# Mutating an antibody Fv against an acyl carrier protein

The target is an acyl carrier protein from Eubacteriales. Its site spans helices and adjoining loops, mixing acidic and hydrophobic side chains.

Target sequence: MNEKMERLLTILQDVNDEIDFAHERHMVDDGLIDSLELMKIIVALEEAYDVRIDAGEVEPENFNSAEAILALVNSCRKQV

Starting Fv: VH: QVQLKQSDAELVKPGASVKISCKASGYTSTLGFMHWVKQKPEQGLDWIGYIYPSTGRTKYNEKFKDKVTLTADKSSSTASMHLNSLTSEDSAVYFCKRTDFKDEYWGQGTTLTVSS VL: DILMTQSHKFMSTSVGDRVSITCKASQDIRGFVAWYQQKPGRSPKVLIYSASKRYTGVPDRFTGSGSGTDFTLTISNVQSEDLTDYFCQQQPSRVPTFGVGTKLELK

Here is the predicted structure of the unmutated complex.
Amino acid sequence: MNEKMERLLTILQDVNDEIDFAHERHMVDDGLIDSLELMKIIVALEEAYDVRIDAGEVEPENFNSAEAILALVNSCRKQV
Amino acid sequence: QVQLKQSDAELVKPGASVKISCKASGYTSTLGFMHWVKQKPEQGLDWIGYIYPSTGRTKYNEKFKDKVTLTADKSSSTASMHLNSLTSEDSAVYFCKRTDFKDEYWGQGTTLTVSS
Amino acid sequence: DILMTQSHKFMSTSVGDRVSITCKASQDIRGFVAWYQQKPGRSPKVLIYSASKRYTGVPDRFTGSGSGTDFTLTISNVQSEDLTDYFCQQQPSRVPTFGVGTKLELK
């Protein structure tokens, strides 16, 4: 597990400590995260990474795993 | 355009059961959450719970857990809320609300009147 | 459950004025508050999420502010269509809860 993933997992666990973000692969698809948890995660990511995440441009697959979330964050940083 | 159409107003007697339905039409994602909300006159909104139609996963406000059952039928794009053992305290307007990951849509509301 | 308190059930204003509607949470909810507008006989409409972020299509005259326990919805340049009900909502707990609402009326 690399430093970037460890940082992300810490941020996500601060939002919700009941979800095993390190190992879940279908969090949205399986209904583990409700719609309001998704909005809280977005806010936390915007603050931690100093990025804008356009809710109109994201898809459920962007949040199904920590790997997908990290890829989304990285794509938002490149577009700045 | 996505629309949520709820079933018509209901007038029922105490002790009965009722089912309120919410049908999605237009372009919709299969991954949206269907929430239900109760509104009594001059009172705020009470969140009842949700169903996630893709898996059937539900989450309930504890105060409604013994009153309400949420179901969904993916083939008809319809979510339903069953209320049992009705009393006058159940008289309210009930809304369905769909939250796609990007968007929020509300049904028009269904008025339930429980009258002795 | 987290109690959301809107201390004013009614507020009077005039078209063109600036009005602020307040909401207080019974415990720290960081910035996890939304604001809804509801017109008579209609379903609620979300205006603000995460305390200060406007939903798409919401006019600039609606602004949200606050963090922790104290939150404000401000309407600048009030329009006649704004004279209706406003609710705050929180979602940091497992159960979303709403304020009882504030009705904005013509002075």
């Amino acid at each position: 597990m690399n430093e970037k993933m460890e940082r992300l997992l810490t941020i996500l666990q601060d939002v919700n400590d009941e979800i095993d973000f390190a190992h879940e692969r279908h969090m949205v698809d399986d209904g583990l995260i409700d719609s309001l948890e998704l909005m809280k995660i977005i806010v936390a990511l915007e603050e931690a990474y100093d990025v804008r995440i356009d809710a109109g441009e994201v898809e459920p697959e962007n949040f199904n795993s920590a790997e997908a979330i990290l890829a989304l964050v990285n794509s938002c940083r490149k577009q700045v | 355009q996505v629309q949520l159409k709820q079933s018509d107003a209901e007038l029922v007697k105490p002790g009965a059961s009722v089912k309120i339905s919410c049908k999605a039409s237009g372009y919709t994602s299969t991954l949206g959450f269907m929430h239900w909300v109760k509104q009594k006159p001059e009172q705020g909104l009470d969140w009842i719970g949700y169903i996630y139609p893709s898996t059937g996963r539900t989450k309930y406000n504890e105060k409604f857990k013994d009153k309400v059952t949420l179901t969904a039928d993916k083939s008809s794009s319809t979510a339903s809320m069953h209320l049992n053992s009705l009393t006058s305290e159940d008289s309210a307007v009930y809304f369905c609300k769909r939250t796609d990951f990007k968007d929020e849509y509300w049904g028009q509301g269904t008025t339930l009147t429980v009258s002795s | 459950d987290i109690l959301m308190t809107q201390s004013h059930k009614f507020m009077s204003t005039s078209v063109g004025d600036r009005v602020s509607i307040t909401c207080k949470a019974s415990q720290d909810i960081r910035g996890f508050v939304a604001w809804y507008q509801q017109k008579p006989g209609r379903s609620p409409k979300v205006l603000i999420y995460s305390a200060s972020k406007r939903y798409t299509g919401v006019p600039d005259r609606f602004t949200g502010s606050g963090s922790g326990t104290d939150f404000t919805l401000t309407i600048s340049n009030v329009q006649s269509e704004d004279l209706t009900d406003y609710f705050c909502q929180q979602q940091p707990s497992r159960v979303p809860t709403f304020g009882v609402g504030t009705k904005l009326e013509l002075k």

Binder residues are labelled VH or VL, and numbering is sequential along each chain rather than following an antibody scheme. All structures and outcomes are computed, not measured, so each statement about binding is a prediction from a modelled interface.

## Round 1: VH Y52R + VL R30Y

Relative to the starting design, VH Y52R + VL R30Y gives far weaker predicted binding. VH Tyr52 originally lies against target Asp29, Asp30 and Gly31, while VL Arg30 forms a salt bridge with target Asp14. The variant cannot be placed reliably, and either loss could be responsible. The starting Fv remains the working design.

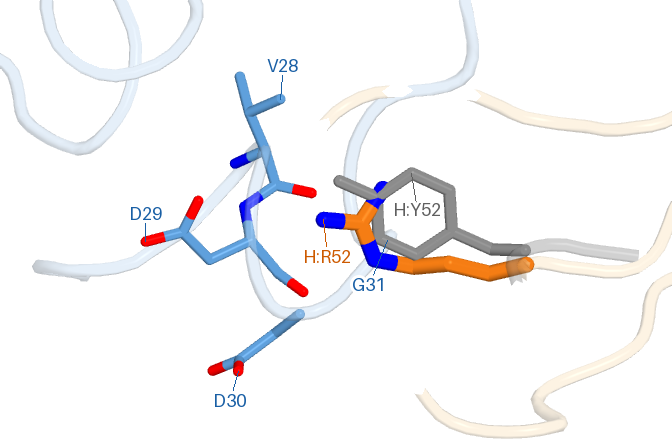
VH Y52R with target Val28, Asp29, Asp30 and Gly31; close-ups show old side chains in gray, new ones in orange and target residues in blue. Here and below, any dashes link polar atoms that lie close in one sampled model; the discussion ignores those that don't recur across predictions.

## Round 2: VL K53D

For VL K53D, the model expects binding to fall. VL Lys53, in CDR-L2, pairs with target Glu46. The variant's pose is uncertain, but aspartate probably turns this attraction into repulsion. Lysine stays.

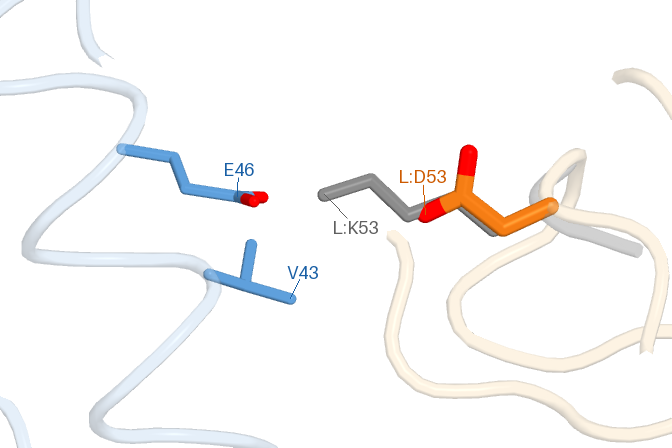
VL K53D with target Val43 and Glu46.

## Round 3: VH K102I + VL P92N

The VH K102I + VL P92N variant is a stronger predicted binder than the working design. In CDR-H3, VH 102 exchanges a hydrogen bond to the target Gly56 backbone for packing against target Met39, a plausible partner for nonpolar isoleucine. VL 92 keeps its backbone hydrogen bond to target Lys40. Neither mutation is isolated, and both are carried forward.

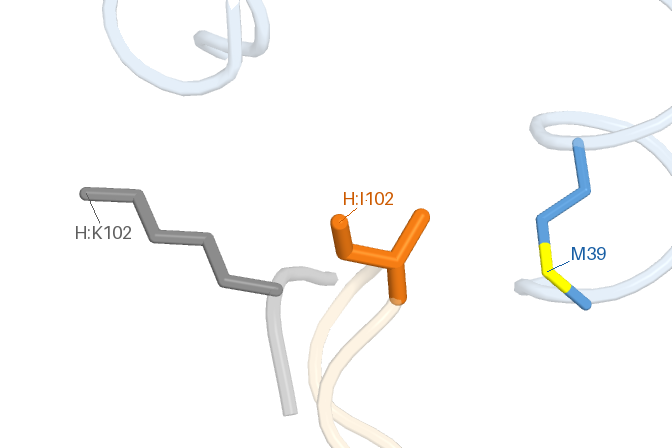
VH K102I with target Met39.

## Round 4: VH T55R

With VH T55R, the binder is predicted to outperform the working design. VH Thr55, in CDR-H2, only grazes target Asp29 and Asp30, whereas arginine rests against Asp30 and forms a salt bridge with it. Length and positive charge appear to suit this acidic patch. The mutation is kept.

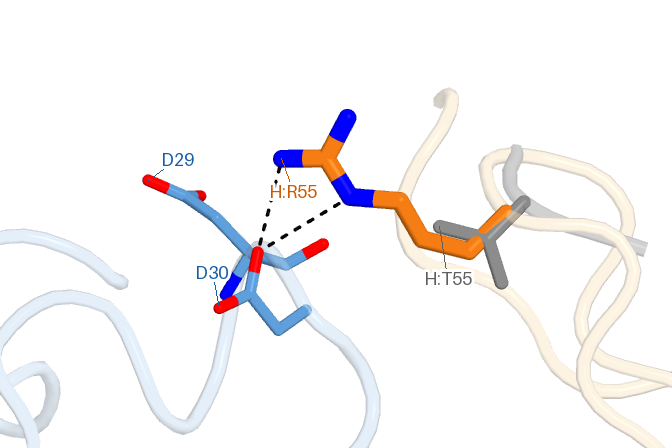
VH T55R with target Asp29 and Asp30.

## Round 5: VH F101L + VL Q91E + VL R94Y

Against the working design, VH F101L + VL Q91E + VL R94Y is computed to be far worse. Beforehand, VH Phe101 contacts target Val28, Leu38, Val58, Glu59 and Pro60. VL Gln91 meets target Leu36 and hydrogen-bonds through its backbone to target Lys40, while VL Arg94 pairs with target Glu18. No dependable pose emerges to show which disturbance matters, and the set is dropped.

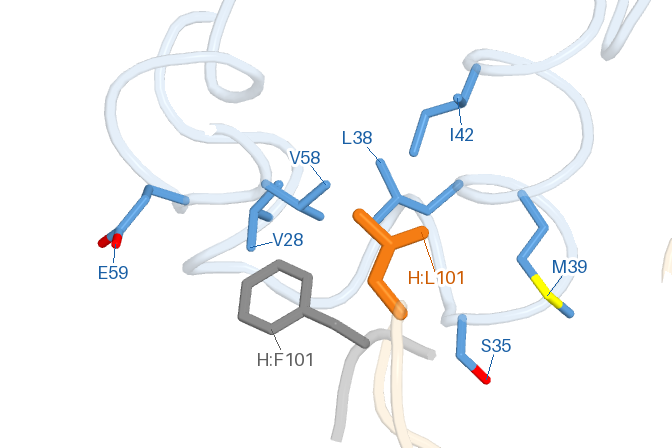
VH F101L with target Val28, Ser35, Leu38, Met39, Ile42, Val58 and Glu59.

## Round 6: VH F33E + VL Q91E

For VH F33E + VL Q91E, the model expects binding to fall sharply. The pair replaces VH Phe33, against target Gly31 and Asp34, and VL Gln91, against target Leu36. Adding two carboxylates near an acidic surface may be costly in this background, but the new geometry is unresolved. Neither is kept.

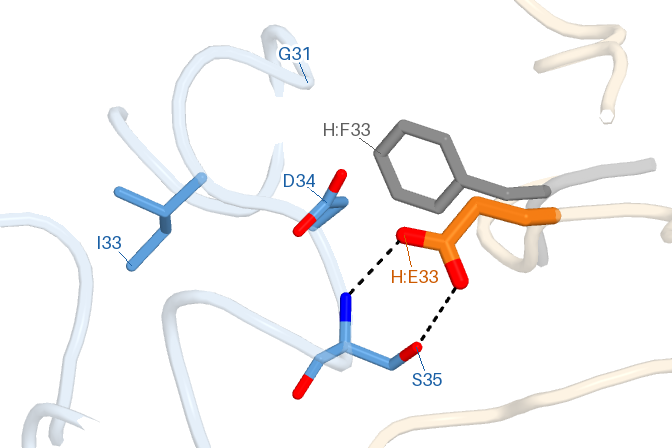
VH F33E with target Gly31, Ile33, Asp34 and Ser35.

## Round 7: VH D103F + VL F32L + VL R94Y

The VH D103F + VL F32L + VL R94Y variant is predicted to bind more strongly than the working design. VL Phe32 contacts target Lys40, whereas leucine also reaches target Met39 and Val43, suggesting a better fit to the helix. VH 103 has no stable contact before or after. VL Tyr94 gives up the bridge to target Glu18 and brushes target Leu36.

Elsewhere, VH His35 gains a hydrogen bond to target Ser35, and VL Arg30 releases target Asp14. All three mutations are kept, with their individual contributions unknown.

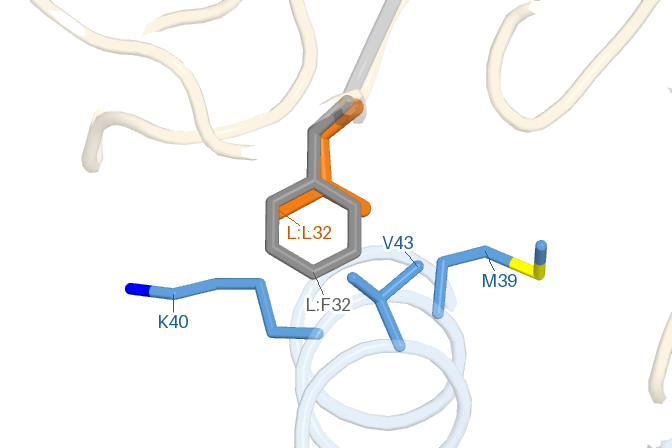
VL F32L with target Met39, Lys40 and Val43.

## Round 8: VH F33E + VH Y52W + VH F101L + VL P96L

Compared with the working design, VH F33E + VH Y52W + VH F101L + VL P96L improves predicted binding. VH Glu33 replaces aromatic packing with hydrogen bonds to the backbone and side chain of target Ser35. VH Trp52 loses tyrosine's hydrogen bond to the target Asp29 backbone, but its broader ring covers target Gly31, Ile33 and Asp34. VH Leu101 retains target Leu38, Val58, Glu59 and Pro60, while VL 96 loosens its contact with target Leu36.

All four are adopted. VH F33E and VH F101L each appeared earlier in a far worse combination, so a poor set does not condemn every member.

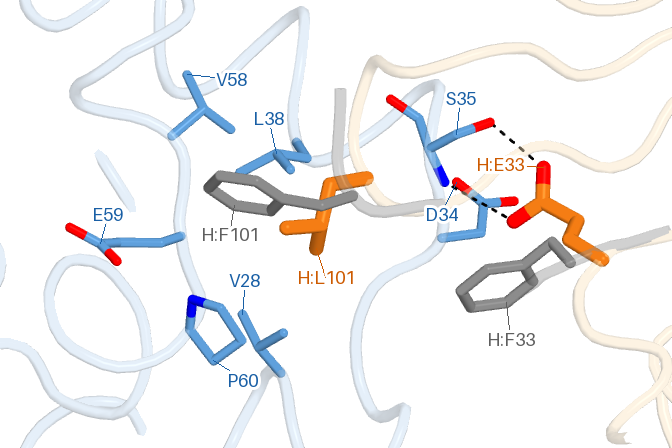
VH F101L and VH F33E with target Val28, Asp34, Ser35, Leu38, Val58, Glu59 and Pro60.

## Round 9: VH T99I + VL Q91E

With VH T99I + VL Q91E, the binder is predicted to perform like the working design, which is retained. VH Ile99 sits more snugly against target Ser35 than threonine does. VL 91 only skims target Leu36 and Met39 as either residue. Its now marginal role may explain why glutamate is tolerated here despite featuring in rounds 5 and 6.

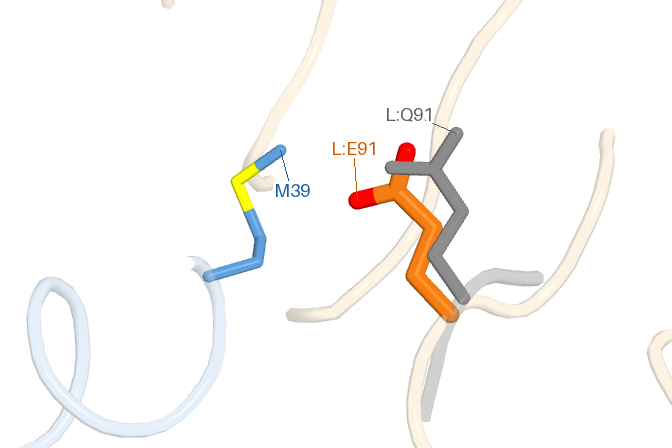
VL Q91E with target Met39.

## Round 10: VH I102D + VL S93T + VL L96W

For VH I102D + VL S93T + VL L96W, the model expects a large drop in binding. VH Ile102 contacts target Met39, Ala55 and Val58, but aspartate keeps only Ala55, plausibly because charge suits this nonpolar patch poorly. VL Trp96 presses more closely on target Leu36, which VL 93 still only grazes. VL Arg30 also loses a salt bridge to target Glu47. The cause may be shared, and none is kept.

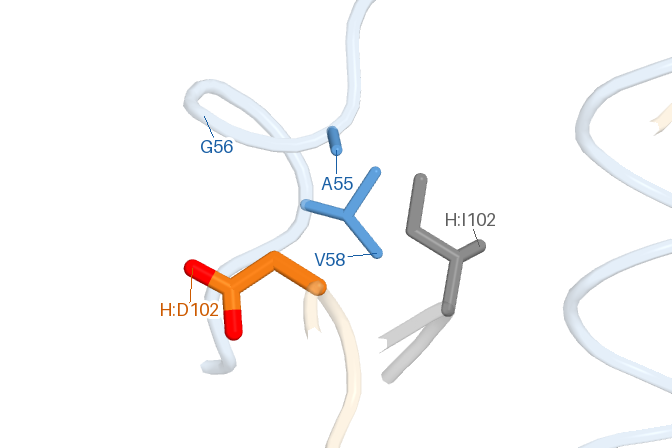
VH I102D with target Ala55, Gly56 and Val58.

## Round 11: VH D100E

The VH D100E variant is about equal to the working design in predicted binding. Neither acid at this CDR-H3 position engages the target steadily, which probably explains why extra length matters little. Aspartate stays.

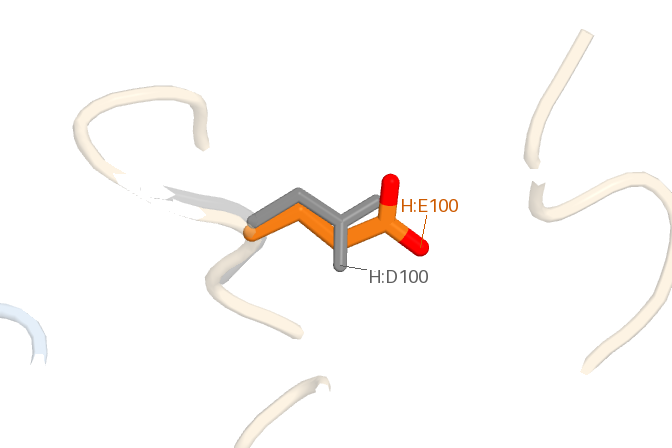
VH D100E, with no target residue near enough to draw.

## Round 12: VH R55T + VH I102K + VL R30K + VL G31K

With VH R55T + VH I102K + VL R30K + VL G31K, the binder is expected to underperform the working design. VH Thr55 loses arginine's hydrogen bonds to the backbone of target Asp29 and Asp30. VH Lys102 gains a salt bridge to target Glu59 but leaves target Met39 and Val58. VL Lys30 does not reproduce the bridge to target Glu47, and VL 31 remains unengaged. The new ion pair apparently cannot offset these losses, and the set is discarded.

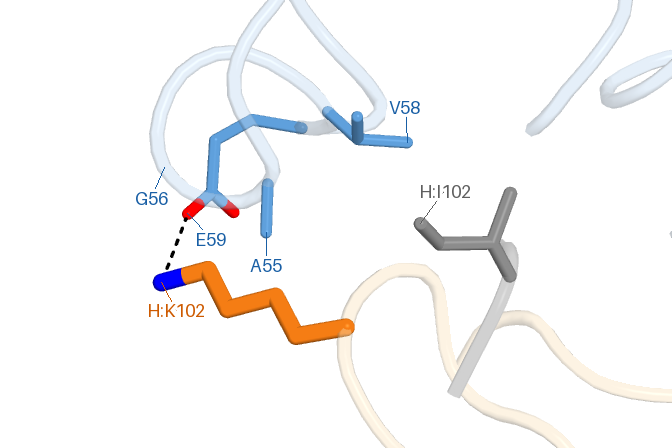
VH I102K with target Ala55, Gly56, Val58 and Glu59.

## Round 13: VH S54G + VL Q91E

Set against the working design, VH S54G + VL Q91E is computed to be roughly equivalent. VH 54 comes into light contact with target Asp30 and Gly31, and VL Glu91 settles closer to target Met39. These adjustments seem too small to matter and are not adopted.

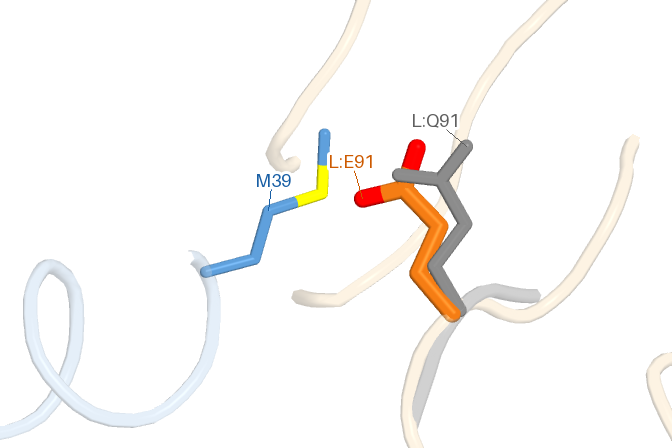
VL Q91E with target Met39.

## Round 14: VH G32Y + VH T99I

For VH G32Y + VH T99I, the model expects binding to hold. VH 32 has no stable target partner as either residue, and VH 99 remains at the fringe of target Ser35. The added bulk appears largely unused, and the working design is unchanged.

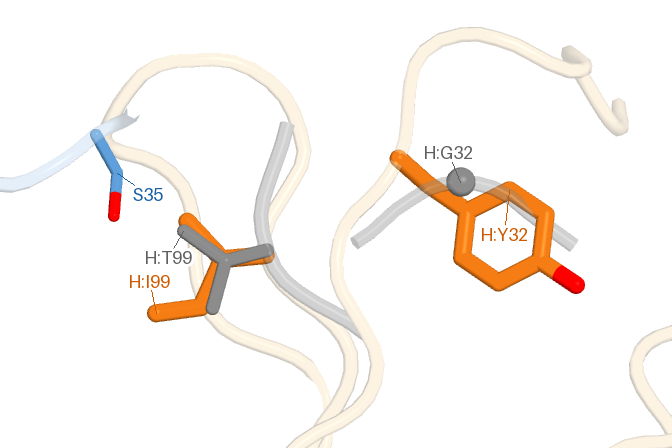
VH T99I and VH G32Y with target Ser35.

## Round 15: VH K59R + VH I102L + VL Y49W + VL N92D

The VH K59R + VH I102L + VL Y49W + VL N92D variant is a weaker predicted binder than the working design. Framework VL Tyr49 contacts target Met39 and hydrogen-bonds to the target Ala55 backbone. Tryptophan loses both interactions while covering target Ile42, Asp54, Ala55 and Val58. The other mutated positions keep their contacts, but VL Arg30 leaves target Glu47 and approaches the like-charged target Lys40. These losses may outweigh the broader packing, although no mutation is isolated. None is kept.

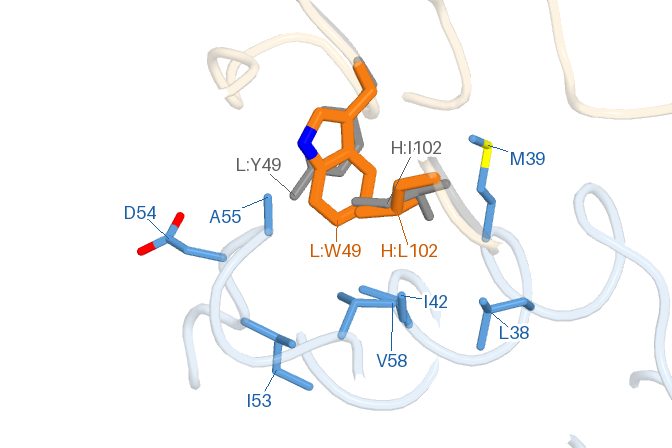
VL Y49W and VH I102L with target Leu38, Met39, Ile42, Ile53, Asp54, Ala55 and Val58.

## The resulting design

The best design comes from round 8. It has a confidently modelled interface and far better predicted binding than the start, and carries VH F33E + Y52W + T55R + F101L + K102I + D103F and VL F32L + P92N + R94Y + P96L.

Final Fv: VH: QVQLKQSDAELVKPGASVKISCKASGYTSTLGEMHWVKQKPEQGLDWIGYIWPSRGRTKYNEKFKDKVTLTADKSSSTASMHLNSLTSEDSAVYFCKRTDLIFEYWGQGTTLTVSS VL: DILMTQSHKFMSTSVGDRVSITCKASQDIRGLVAWYQQKPGRSPKVLIYSASKRYTGVPDRFTGSGSGTDFTLTISNVQSEDLTDYFCQQQNSYVLTFGVGTKLELK

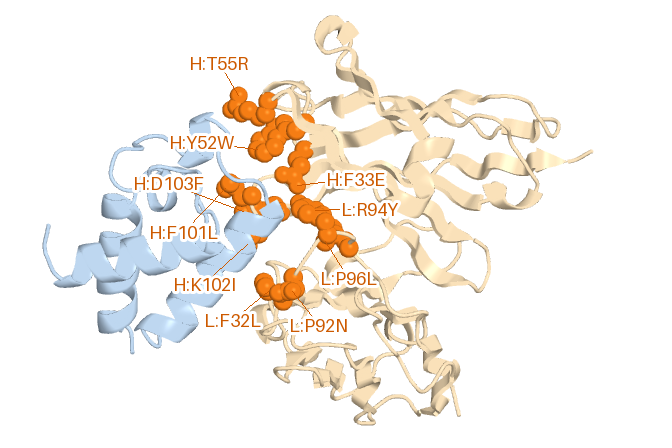
The whole final complex, with the target in pale blue, the binder in pale orange and side chains that differ from the start as orange spheres.

## What this target wants from a binder

The predictions favor aliphatic side chains over the target's hydrophobic surface: VH Leu101 against Leu38, Val58 and Pro60, VH Ile102 against Met39, Ala55 and Val58, and VL Leu32 against Met39 and Val43. Aromatics extend this coverage, with VH Trp52 over target Gly31, Ile33 and Asp34, and VH Phe103 and VL Tyr49 at target Ala55.

They also favor well-placed polar partners. VH Arg55 meets target Asp29 and Asp30, while VL Lys53 and VL Arg30 pair with target Glu46 and Glu47, respectively. VH Glu33 hydrogen-bonds to target Ser35, and VH Tyr50 and VL Tyr94 to target Asp34. Of all these preferences, only VH Arg55 and VL Lys53 rest on single mutations.

The predictions disfavor an acid at VL 53 and, less certainly, charge at VH 102 or replacement of VL Arg30 or VL Tyr49. They show little to gain from the changes tried at VH 32, 54, 99 and 100.